Q: The target is a PqqD family chaperone of lasso peptide biosynthesis, from Actinomycetes. Its sequence is: MFNFLRRSKRPVLTSASTEYGHVVLDESRGQYWHLNDSALQILQSLRDGGDRKTTADLLVSHYGISPESARHDVDVACKELEEVGLL

The binder is a nanobody, numbered sequentially rather than by an antibody scheme, and starts as: QVQLVESGGGLVQAGGSLRLSCAASGSIDRILAMGWYRQAPGKQRELVAVILSTGGTYYADSVEGRSTISSDNAKNTVYLQLSSLKPEDTAVYYCNALVLVSSTGLGSEQYWGQGTQVTVSS

In silico complex, binder last:
């Protein structure tokens, strides 16, 4: 009876670019936010099943920042994204 | 600070049309998107349409094909044209703006107008 709990409970998100990053729309709640490029990358990685460590490694590779700064940025973004219901 | 002023609401018969306007003033150079929400009595507020500063648009299913969002950048005004109006479209319509306030993460704020009433009679 285990179906691996693939219940697609996360909202369907669409995004579109702006001059400063991206607008992300949650159609089910009728809400939208603006995310900078790194925040969107963090959101996508975590929604795709990545963990915070893997996500931080992507930031180090993509932006060339220290592992400590990347982990901090991921932790901060994760809290913000959870507070608004995107994670 | 951004101030939003809606106008153009009123009483209209079913099948009719209205154009709502939202004029933005204040610190408007960092506006990322403007949109329209509506709230009927006893219902939750729902998104109707959004226009991005880059020109992209989104329409909720309930109004797709019957609404057009557009902008006049010279007047800092966004319009919502409603056509083929139904009694179900009766609501207070609110203008909304998403404004960049910080380059970090989710560094934006939303601003709201006071709303304009649209009433569609049968």
């Amino acid at each position: 009876m285990f179906n691996f709990l693939r219940r697609s409970k996360r909202p369907v998100l669409t995004s579109a670019s702006t001059e400063y990053g991206h607008v992300v729309l949650d159609e089910s709640r009728g809400q939208y936010w603006h995310l900078n490029d790194s925040a969107l990358q963090i959101l996508q990685s975590l929604r795709d099943g990545g963990d915070r460590k893997t996500t931080a490694d992507l930031l180090v590779s993509h932006y060339g920042i220290s592992p400590e700064s990347a982990r901090h940025d991921v932790d901060v973004a994760c809290k913000e994204l959870e507070e608004v219901g995107l994670l | 600070q951004v101030q939003l002023v809606e106008s153009g609401g009123g009483l209209v018969q079913a099948g009719g049309s209205l154009r709502l306007s939202c004029a933005a003033s204040g610190s408007i150079d960092r506006i990322l998107a403007m949109g329209w929400y509506r709230q009927a009595p006893g219902k939750q507020r729902e998104l109707v349409a959004v226009i991005l500063s880059t020109g992209g648009t989104y329409y909720a299913d309930s109004v797709e094909g019957r609404s057009t969002i557009s902008s006049d950048n010279a007047k800092n005004t966004v319009y919502l044209q409603l056509s083929s109006l139904k009694p179900e479209d009766t609501a207070v319509y609110y203008c909304n703006a998403l404004v960049l306030v910080s380059s970090t993460g989710l560094g934006s704020e939303q601003y709201w107008g006071q709303g304009t009433q649209v009433t569609v009679s049968s």

Where does it sit?

A: All structures and outcomes here are computed predictions, not experimental measurements. The nanobody's framework and CDR loops cover the target's strands around Tyr32, Trp33 and His34, and CDR3 reaches across to the target helix bearing Leu81 and Val84.

Q: Call the best design so far the template. What does p.Leu98Val do to it? In CDR3, Leu98 rests against target Tyr32, Trp33 and His34.

A: Predicted affinity decreases sharply, and the variant cannot be placed reliably. The shorter valine probably fails to reach across that aromatic patch.

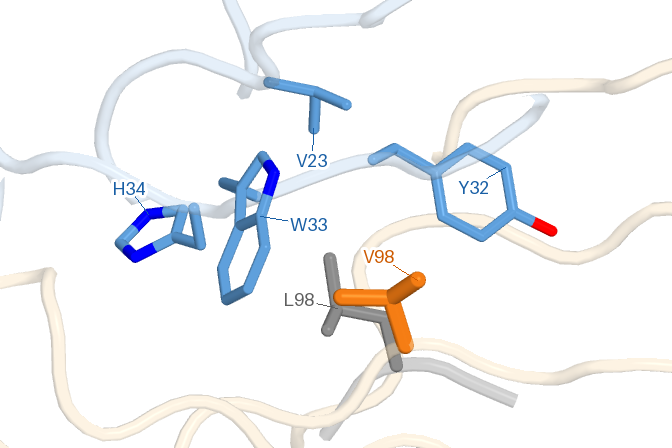
The p.Leu98Val site by target Tyr32, Trp33 and His34, with the old side chain gray, the new one orange and target residues blue. Each close-up shows one of several predicted models, with close polar atoms joined by dashes; the text counts only contacts that most of the models share.

Q: What about p.Ser108Lys, where the CDR3 serine only grazes target His34?

A: It brings a large predicted loss, with no dependable model of the complex. A long, charged chain may fit poorly beside the target's rings.

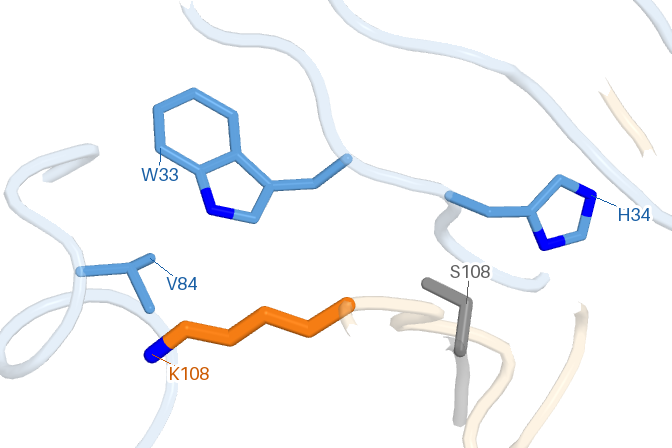
The p.Ser108Lys variant overlaid on the template's pose, near target Trp33, His34 and Val84.

Q: In CDR2, Thr54 leans on target Thr18. How does p.Thr54Asn fare?

A: Predicted affinity decreases. Asn54 hydrogen-bonds to the backbone of target Ser17, which perhaps does not repay the lost packing on Thr18.

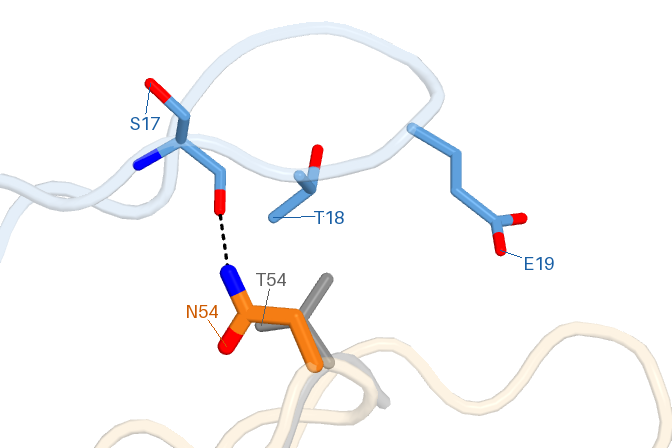
The p.Thr54Asn site beside target Ser17, Thr18 and Glu19.

Q: And p.Leu100Gly/p.Gly105Trp in CDR3? Leu100 touches target Tyr20, while Gly105 pairs backbone to backbone with target Asn36.

A: The predicted loss is large, and the binding geometry becomes uncertain. Removing the leucine, adding a bulky ring, or both could be responsible.

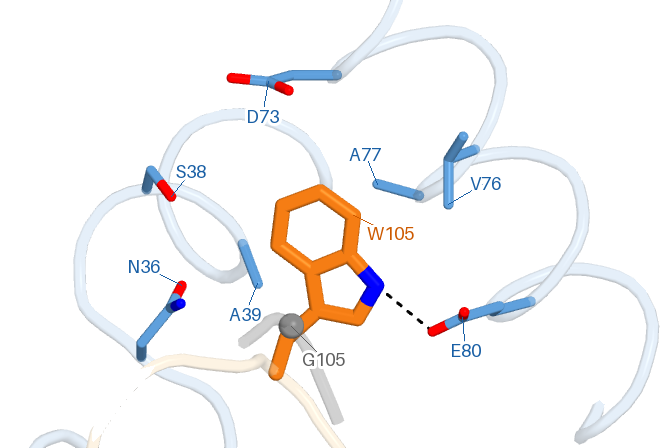
The p.Gly105Trp change among target Asn36, Ala39, Ala77 and Glu80.

Q: Ala33 in CDR1 makes only faint contact with target Tyr32. What happens with p.Ala33Met?

A: Predicted affinity falls steeply, and no trustworthy placement emerges. There may be too little room for methionine.

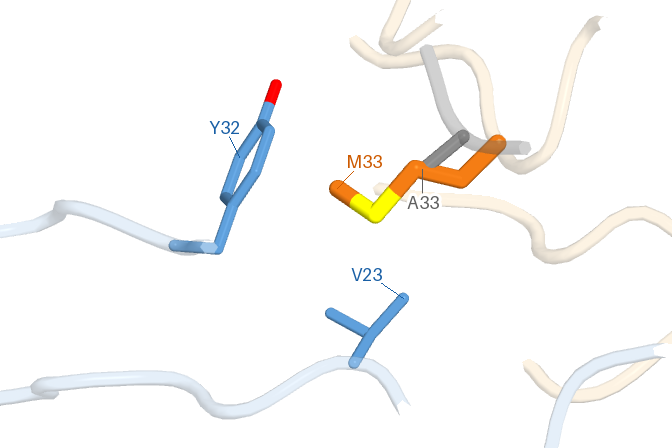
The p.Ala33Met site near target Val23 and Tyr32.

Q: Gly107 in CDR3 just brushes target His34. What does p.Gly107Asn do?

A: Predicted affinity increases, and this variant becomes the template. Asn107 pairs its backbone with that of target His34, makes a further hydrogen bond to that residue and rests against target Asn36. Elsewhere, binder Gly35 bonds to target Tyr32 and binder Thr104 to target Glu80, though some contacts go, including binder Leu98 with target His34. The asparagine plausibly fastens CDR3 along the strand's edge.

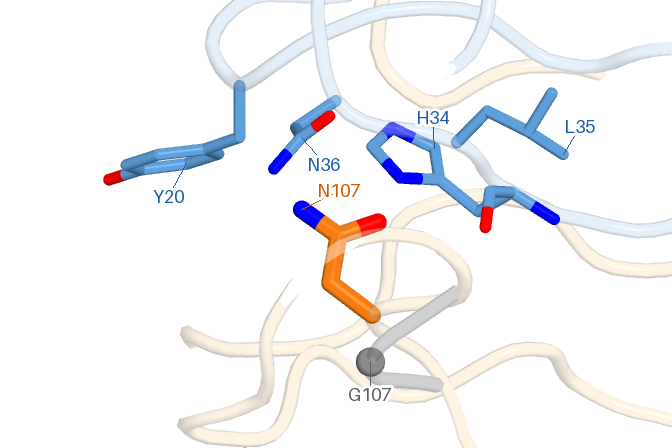
The p.Gly107Asn site with target Tyr20, His34, Leu35 and Asn36.

Q: What about p.Leu100Tyr, replacing the leucine that lies against target Tyr20?

A: That gives a predicted loss. Tyr100 keeps the same partner, while binder Asn107 gains a bond to the target's Tyr20 backbone and binder Ser108 loses one to its His34 backbone. This exchange does not clearly explain the result.

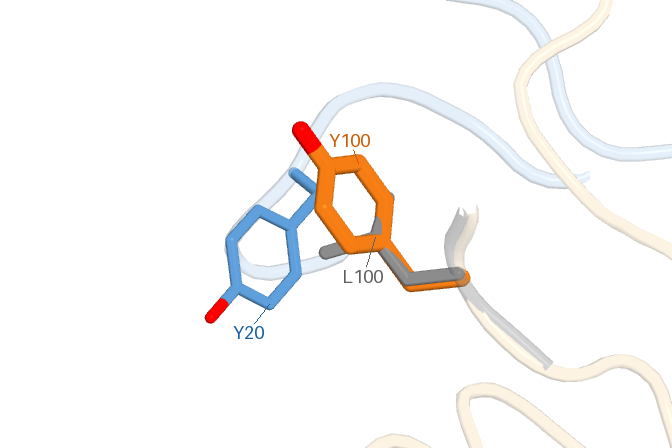
The p.Leu100Tyr site beside target Tyr20.

Q: Consider p.Leu98His/p.Gly105Leu. Leu98 covers target Tyr32 and Trp33, and the Gly105 backbone bonds to target Asn36 and Glu80.

A: Predicted affinity decreases. His98 retains the packing and bonds to the backbone of target Tyr32, and Leu105 reaches target Ala39, Val76 and Ala77. However, binder positions 104 and 105 lose their bonds to target Glu80. That may be the cost, though neither change can be singled out.

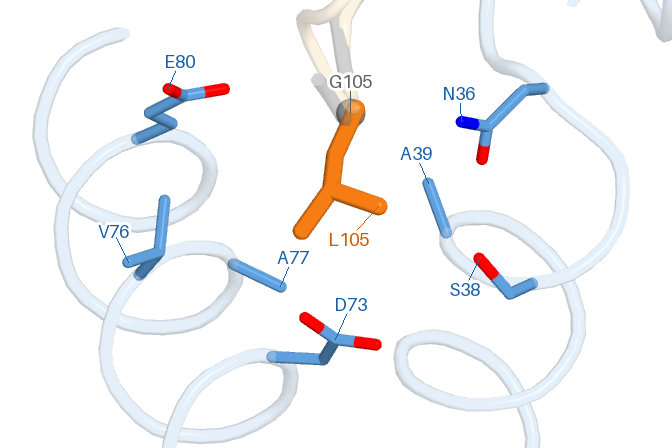
The p.Gly105Leu change among target Asn36, Ala39, Val76, Ala77 and Glu80.

Q: How about p.Leu32Met/p.Asn96Tyr? Binder Leu32 touches target Tyr20 and His34, and binder Asn96 packs against and hydrogen-bonds to target Tyr32.

A: A large predicted loss follows, without a reliable arrangement of the complex. Tyr96 might crowd target Tyr32, but the methionine could also contribute.

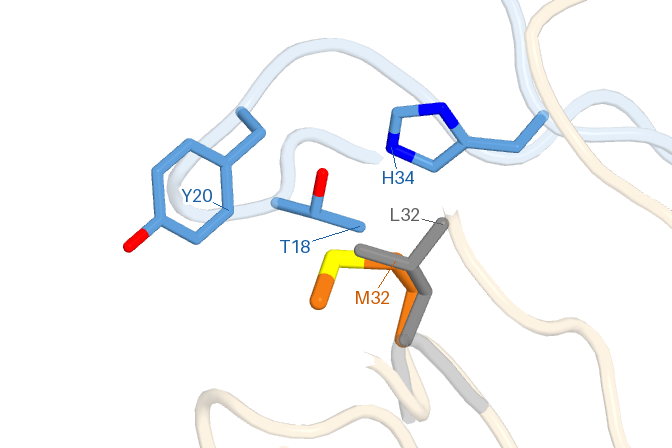
The p.Leu32Met change near target Thr18, Tyr20 and His34.

Q: Tyr58 in CDR2 lies across target Leu25 and Glu27. What comes of p.Tyr58Leu?

A: Predicted affinity goes down. Leu58 keeps target Leu25 but misses Glu27, and several hydrogen bonds to the target's backbone disappear elsewhere. The longer aromatic side chain seems to span this surface better.

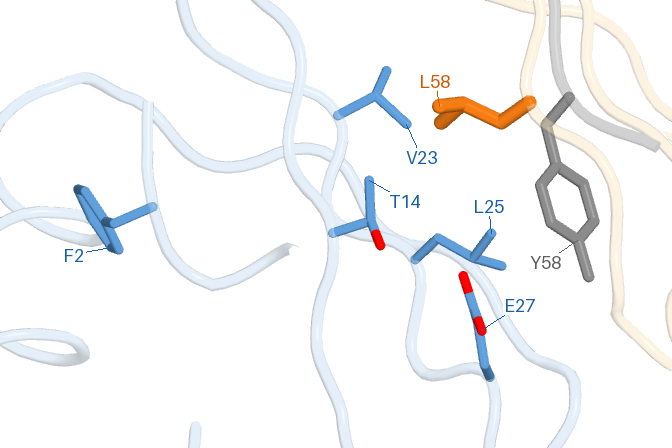
The p.Tyr58Leu site with target Val23, Leu25 and Glu27.

Q: In this template, Ser108 hydrogen-bonds to the backbone of target His34. What of p.Ser108Val?

A: Predicted affinity decreases greatly, leaving the placement in doubt. Valine's side chain cannot make that bond, and its branching may strain the loop.

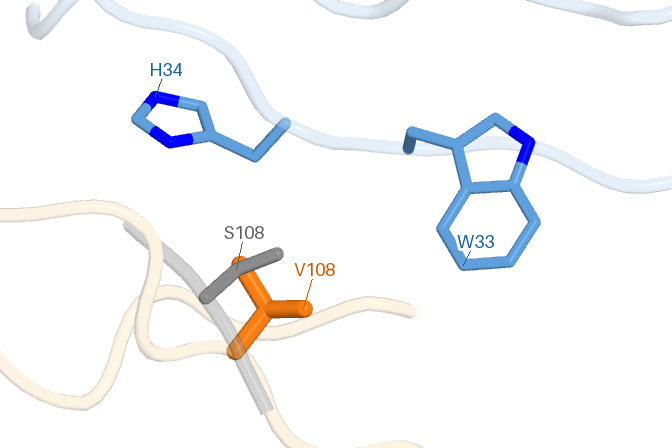
The p.Ser108Val site beside target Trp33 and His34.

Q: And p.Thr104Gly/p.Gly105Ala? Both old residues hydrogen-bond to target Asn36 and Glu80.

A: This is a predicted gain, and both changes enter the template. Gly104 keeps the bond to target Asn36 but gives up Glu80. Ala105 preserves its backbone bonds and adds packing against target Ala77 and Glu80. Its methyl may fill a small hollow while glycine relaxes the turn, but their contributions are not separated.

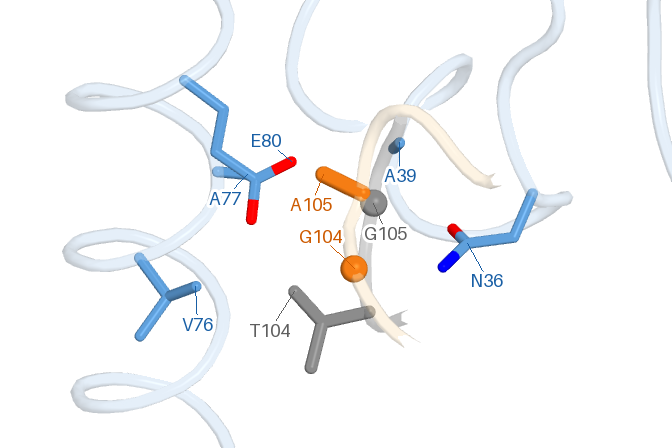
The p.Thr104Gly/p.Gly105Ala sites by target Asn36, Ala77 and Glu80.

Q: Leu100 still contacts target Tyr20. How does p.Leu100Tyr behave on this template?

A: Predicted affinity is essentially unchanged, so leucine stays. Tyr100 also meets target Tyr20, and binder Arg30 now bonds to it, perhaps offsetting the bonds that binder Tyr37 and Gln110 lose.

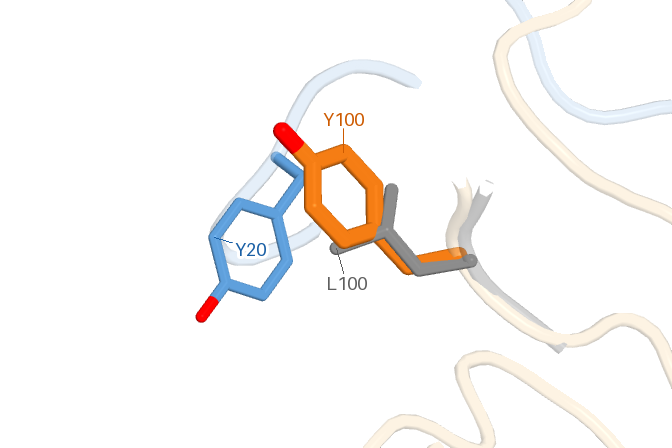
The p.Leu100Tyr change next to target Tyr20.

Q: What about p.Ala105Arg/p.Leu106His? Ala105 touches target Asn36, Ala77 and Glu80, and Leu106 nestles among target Trp33, Glu80, Leu81 and Val84.

A: The pair causes a large predicted loss. Arg105 forms a salt bridge with target Asp73, but His106 retains only target Val84. A polar ring probably suits this largely hydrophobic pocket poorly, although arginine's bulk may matter too.

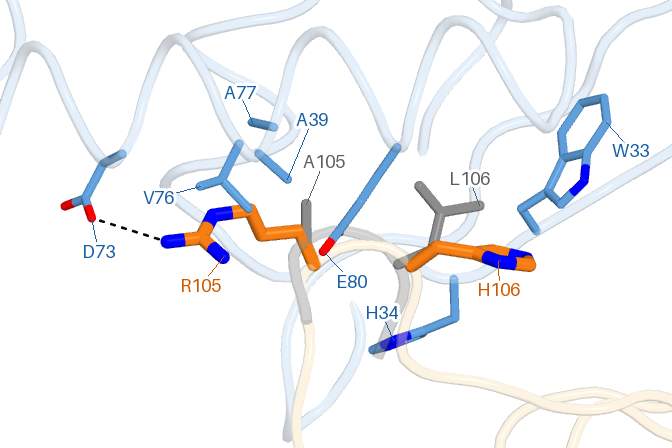
The p.Ala105Arg/p.Leu106His sites with target Trp33, Asp73, Ala77 and Glu80.

Q: Take p.Leu100Tyr/p.Ala105Val, with Leu100 on target Tyr20 and Ala105 against target Ala77 and Glu80.

A: Predicted affinity decreases. Tyr100 keeps its partner and Val105 adds target Ala39 and Leu81, but binder Leu106 leaves target Glu80, and binder Asn107 loses its backbone pairing with target His34. Since the tyrosine alone is neutral on this template, valine is the likelier cause.

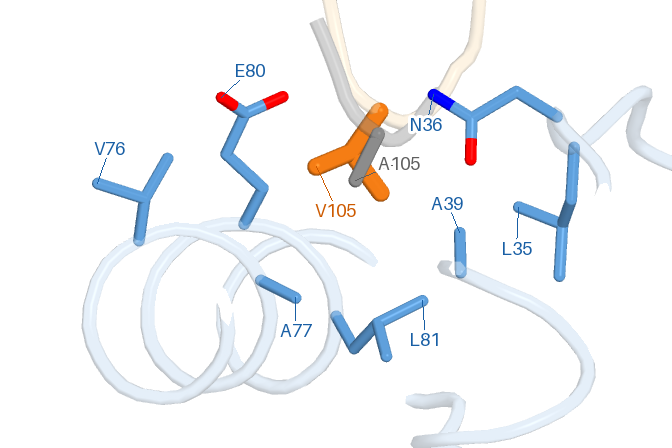
The p.Ala105Val change among target Ala39, Ala77, Glu80 and Leu81.

Q: Binder Ser108 now only skims target His34. What does p.Ser108His bring?

A: A predicted gain, which is carried into the template. His108 lies against target Trp33 and His34 and bonds to the latter's backbone, although binder Gln110 loses its bond to target Tyr32. A flat ring that can also hydrogen-bond may offer a fit that lysine and valine cannot.

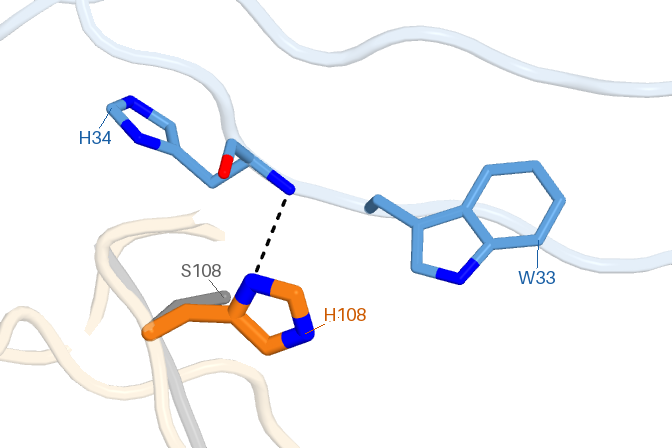
The p.Ser108His site beside target Trp33 and His34.

Q: With His108 in place, what does p.Leu100Tyr do at the leucine's contact with target Tyr20?

A: Predicted affinity holds about level, and the template keeps leucine. Tyr100 maintains the packing, and binder Asn107 adds a bond to the backbone of target Tyr20, with no evident benefit.

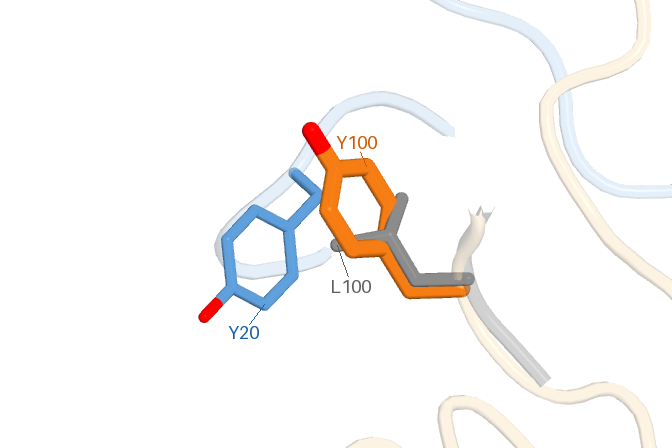
The p.Leu100Tyr site with target Tyr20.

Q: And p.Ala105Val alone? The alanine pairs with the backbone of target Asn36 and sits against target Ala77 and Glu80.

A: The result is a predicted loss. Val105 additionally touches target Ala39 and Leu81 but loses the Asn36 pairing, and binder Leu106 parts from target Glu80. The extra bulk probably pushes the loop out of position.

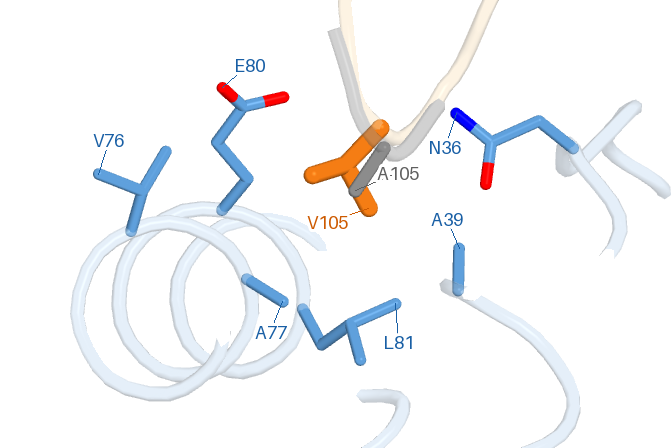
The p.Ala105Val site by target Asn36, Ala39, Glu80 and Leu81.

Q: Binder Asn107 hydrogen-bonds to target His34 and Asn36. How does p.Asn107His fare?

A: Predicted affinity decreases sharply. His107 still touches target Asn36 but makes none of those bonds, and binder residues 104 to 106 lose contacts too. The ring apparently cannot reproduce the compact amide's geometry.

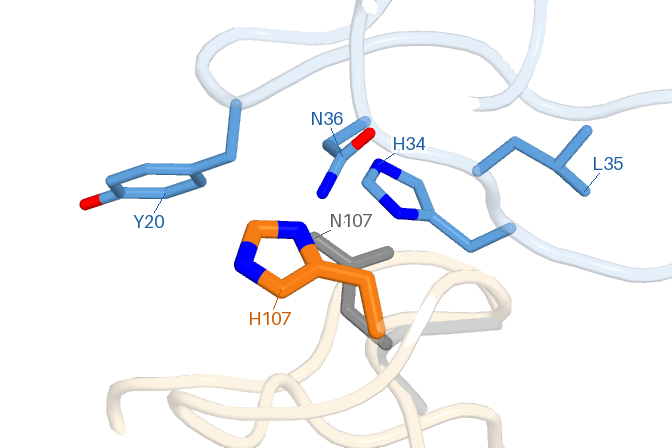
The p.Asn107His site with target Tyr20, His34, Leu35 and Asn36.

Q: Which design comes out best overall?

A: The one carrying p.Thr104Gly/p.Gly105Ala/p.Gly107Asn/p.Ser108His, with a large predicted gain over the start and a confidently modelled interface. Its sequence is: QVQLVESGGGLVQAGGSLRLSCAASGSIDRILAMGWYRQAPGKQRELVAVILSTGGTYYADSVEGRSTISSDNAKNTVYLQLSSLKPEDTAVYYCNALVLVSSGALNHEQYWGQGTQVTVSS

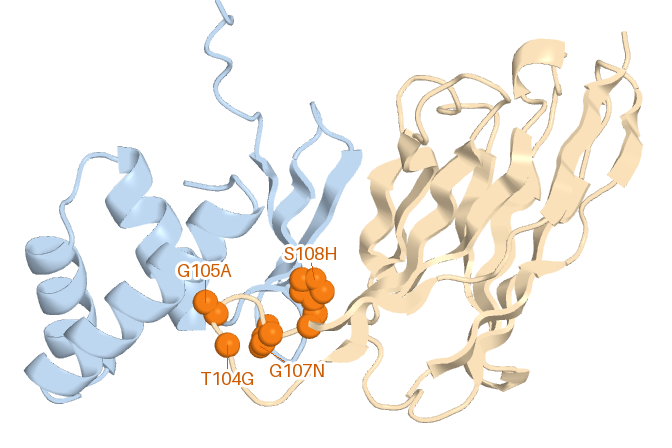
The whole final complex, with the target pale blue, the binder pale orange and side chains that differ from the start as orange spheres.

Q: So what does this target want from a binder?

A: The predictions favor a CDR3 that hydrogen-bonds along the target's backbone from His34 to Asn36. On the binder, that means a compact amide at 107, a polar ring at 108, and the small pair Gly104 and Ala105 beside the target helix, with hydrophobic Leu106 tucked between target Trp33, Leu81 and Val84.

They also favor keeping binder Tyr37, Asn96 and Leu98 around target Tyr32, a small residue at binder position 33, and aromatic Tyr58 across target Leu25 and Glu27. Against target Tyr20, binder Leu100 does at least as well as tyrosine.

They disfavor shortening binder residues 58 or 98, asparagine at 54, histidine at 107, lysine or valine at 108, and probably anything larger than alanine at 105. Extra contacts bring no predicted gain when they cost the loop its backbone bonds to target Asn36 or Glu80.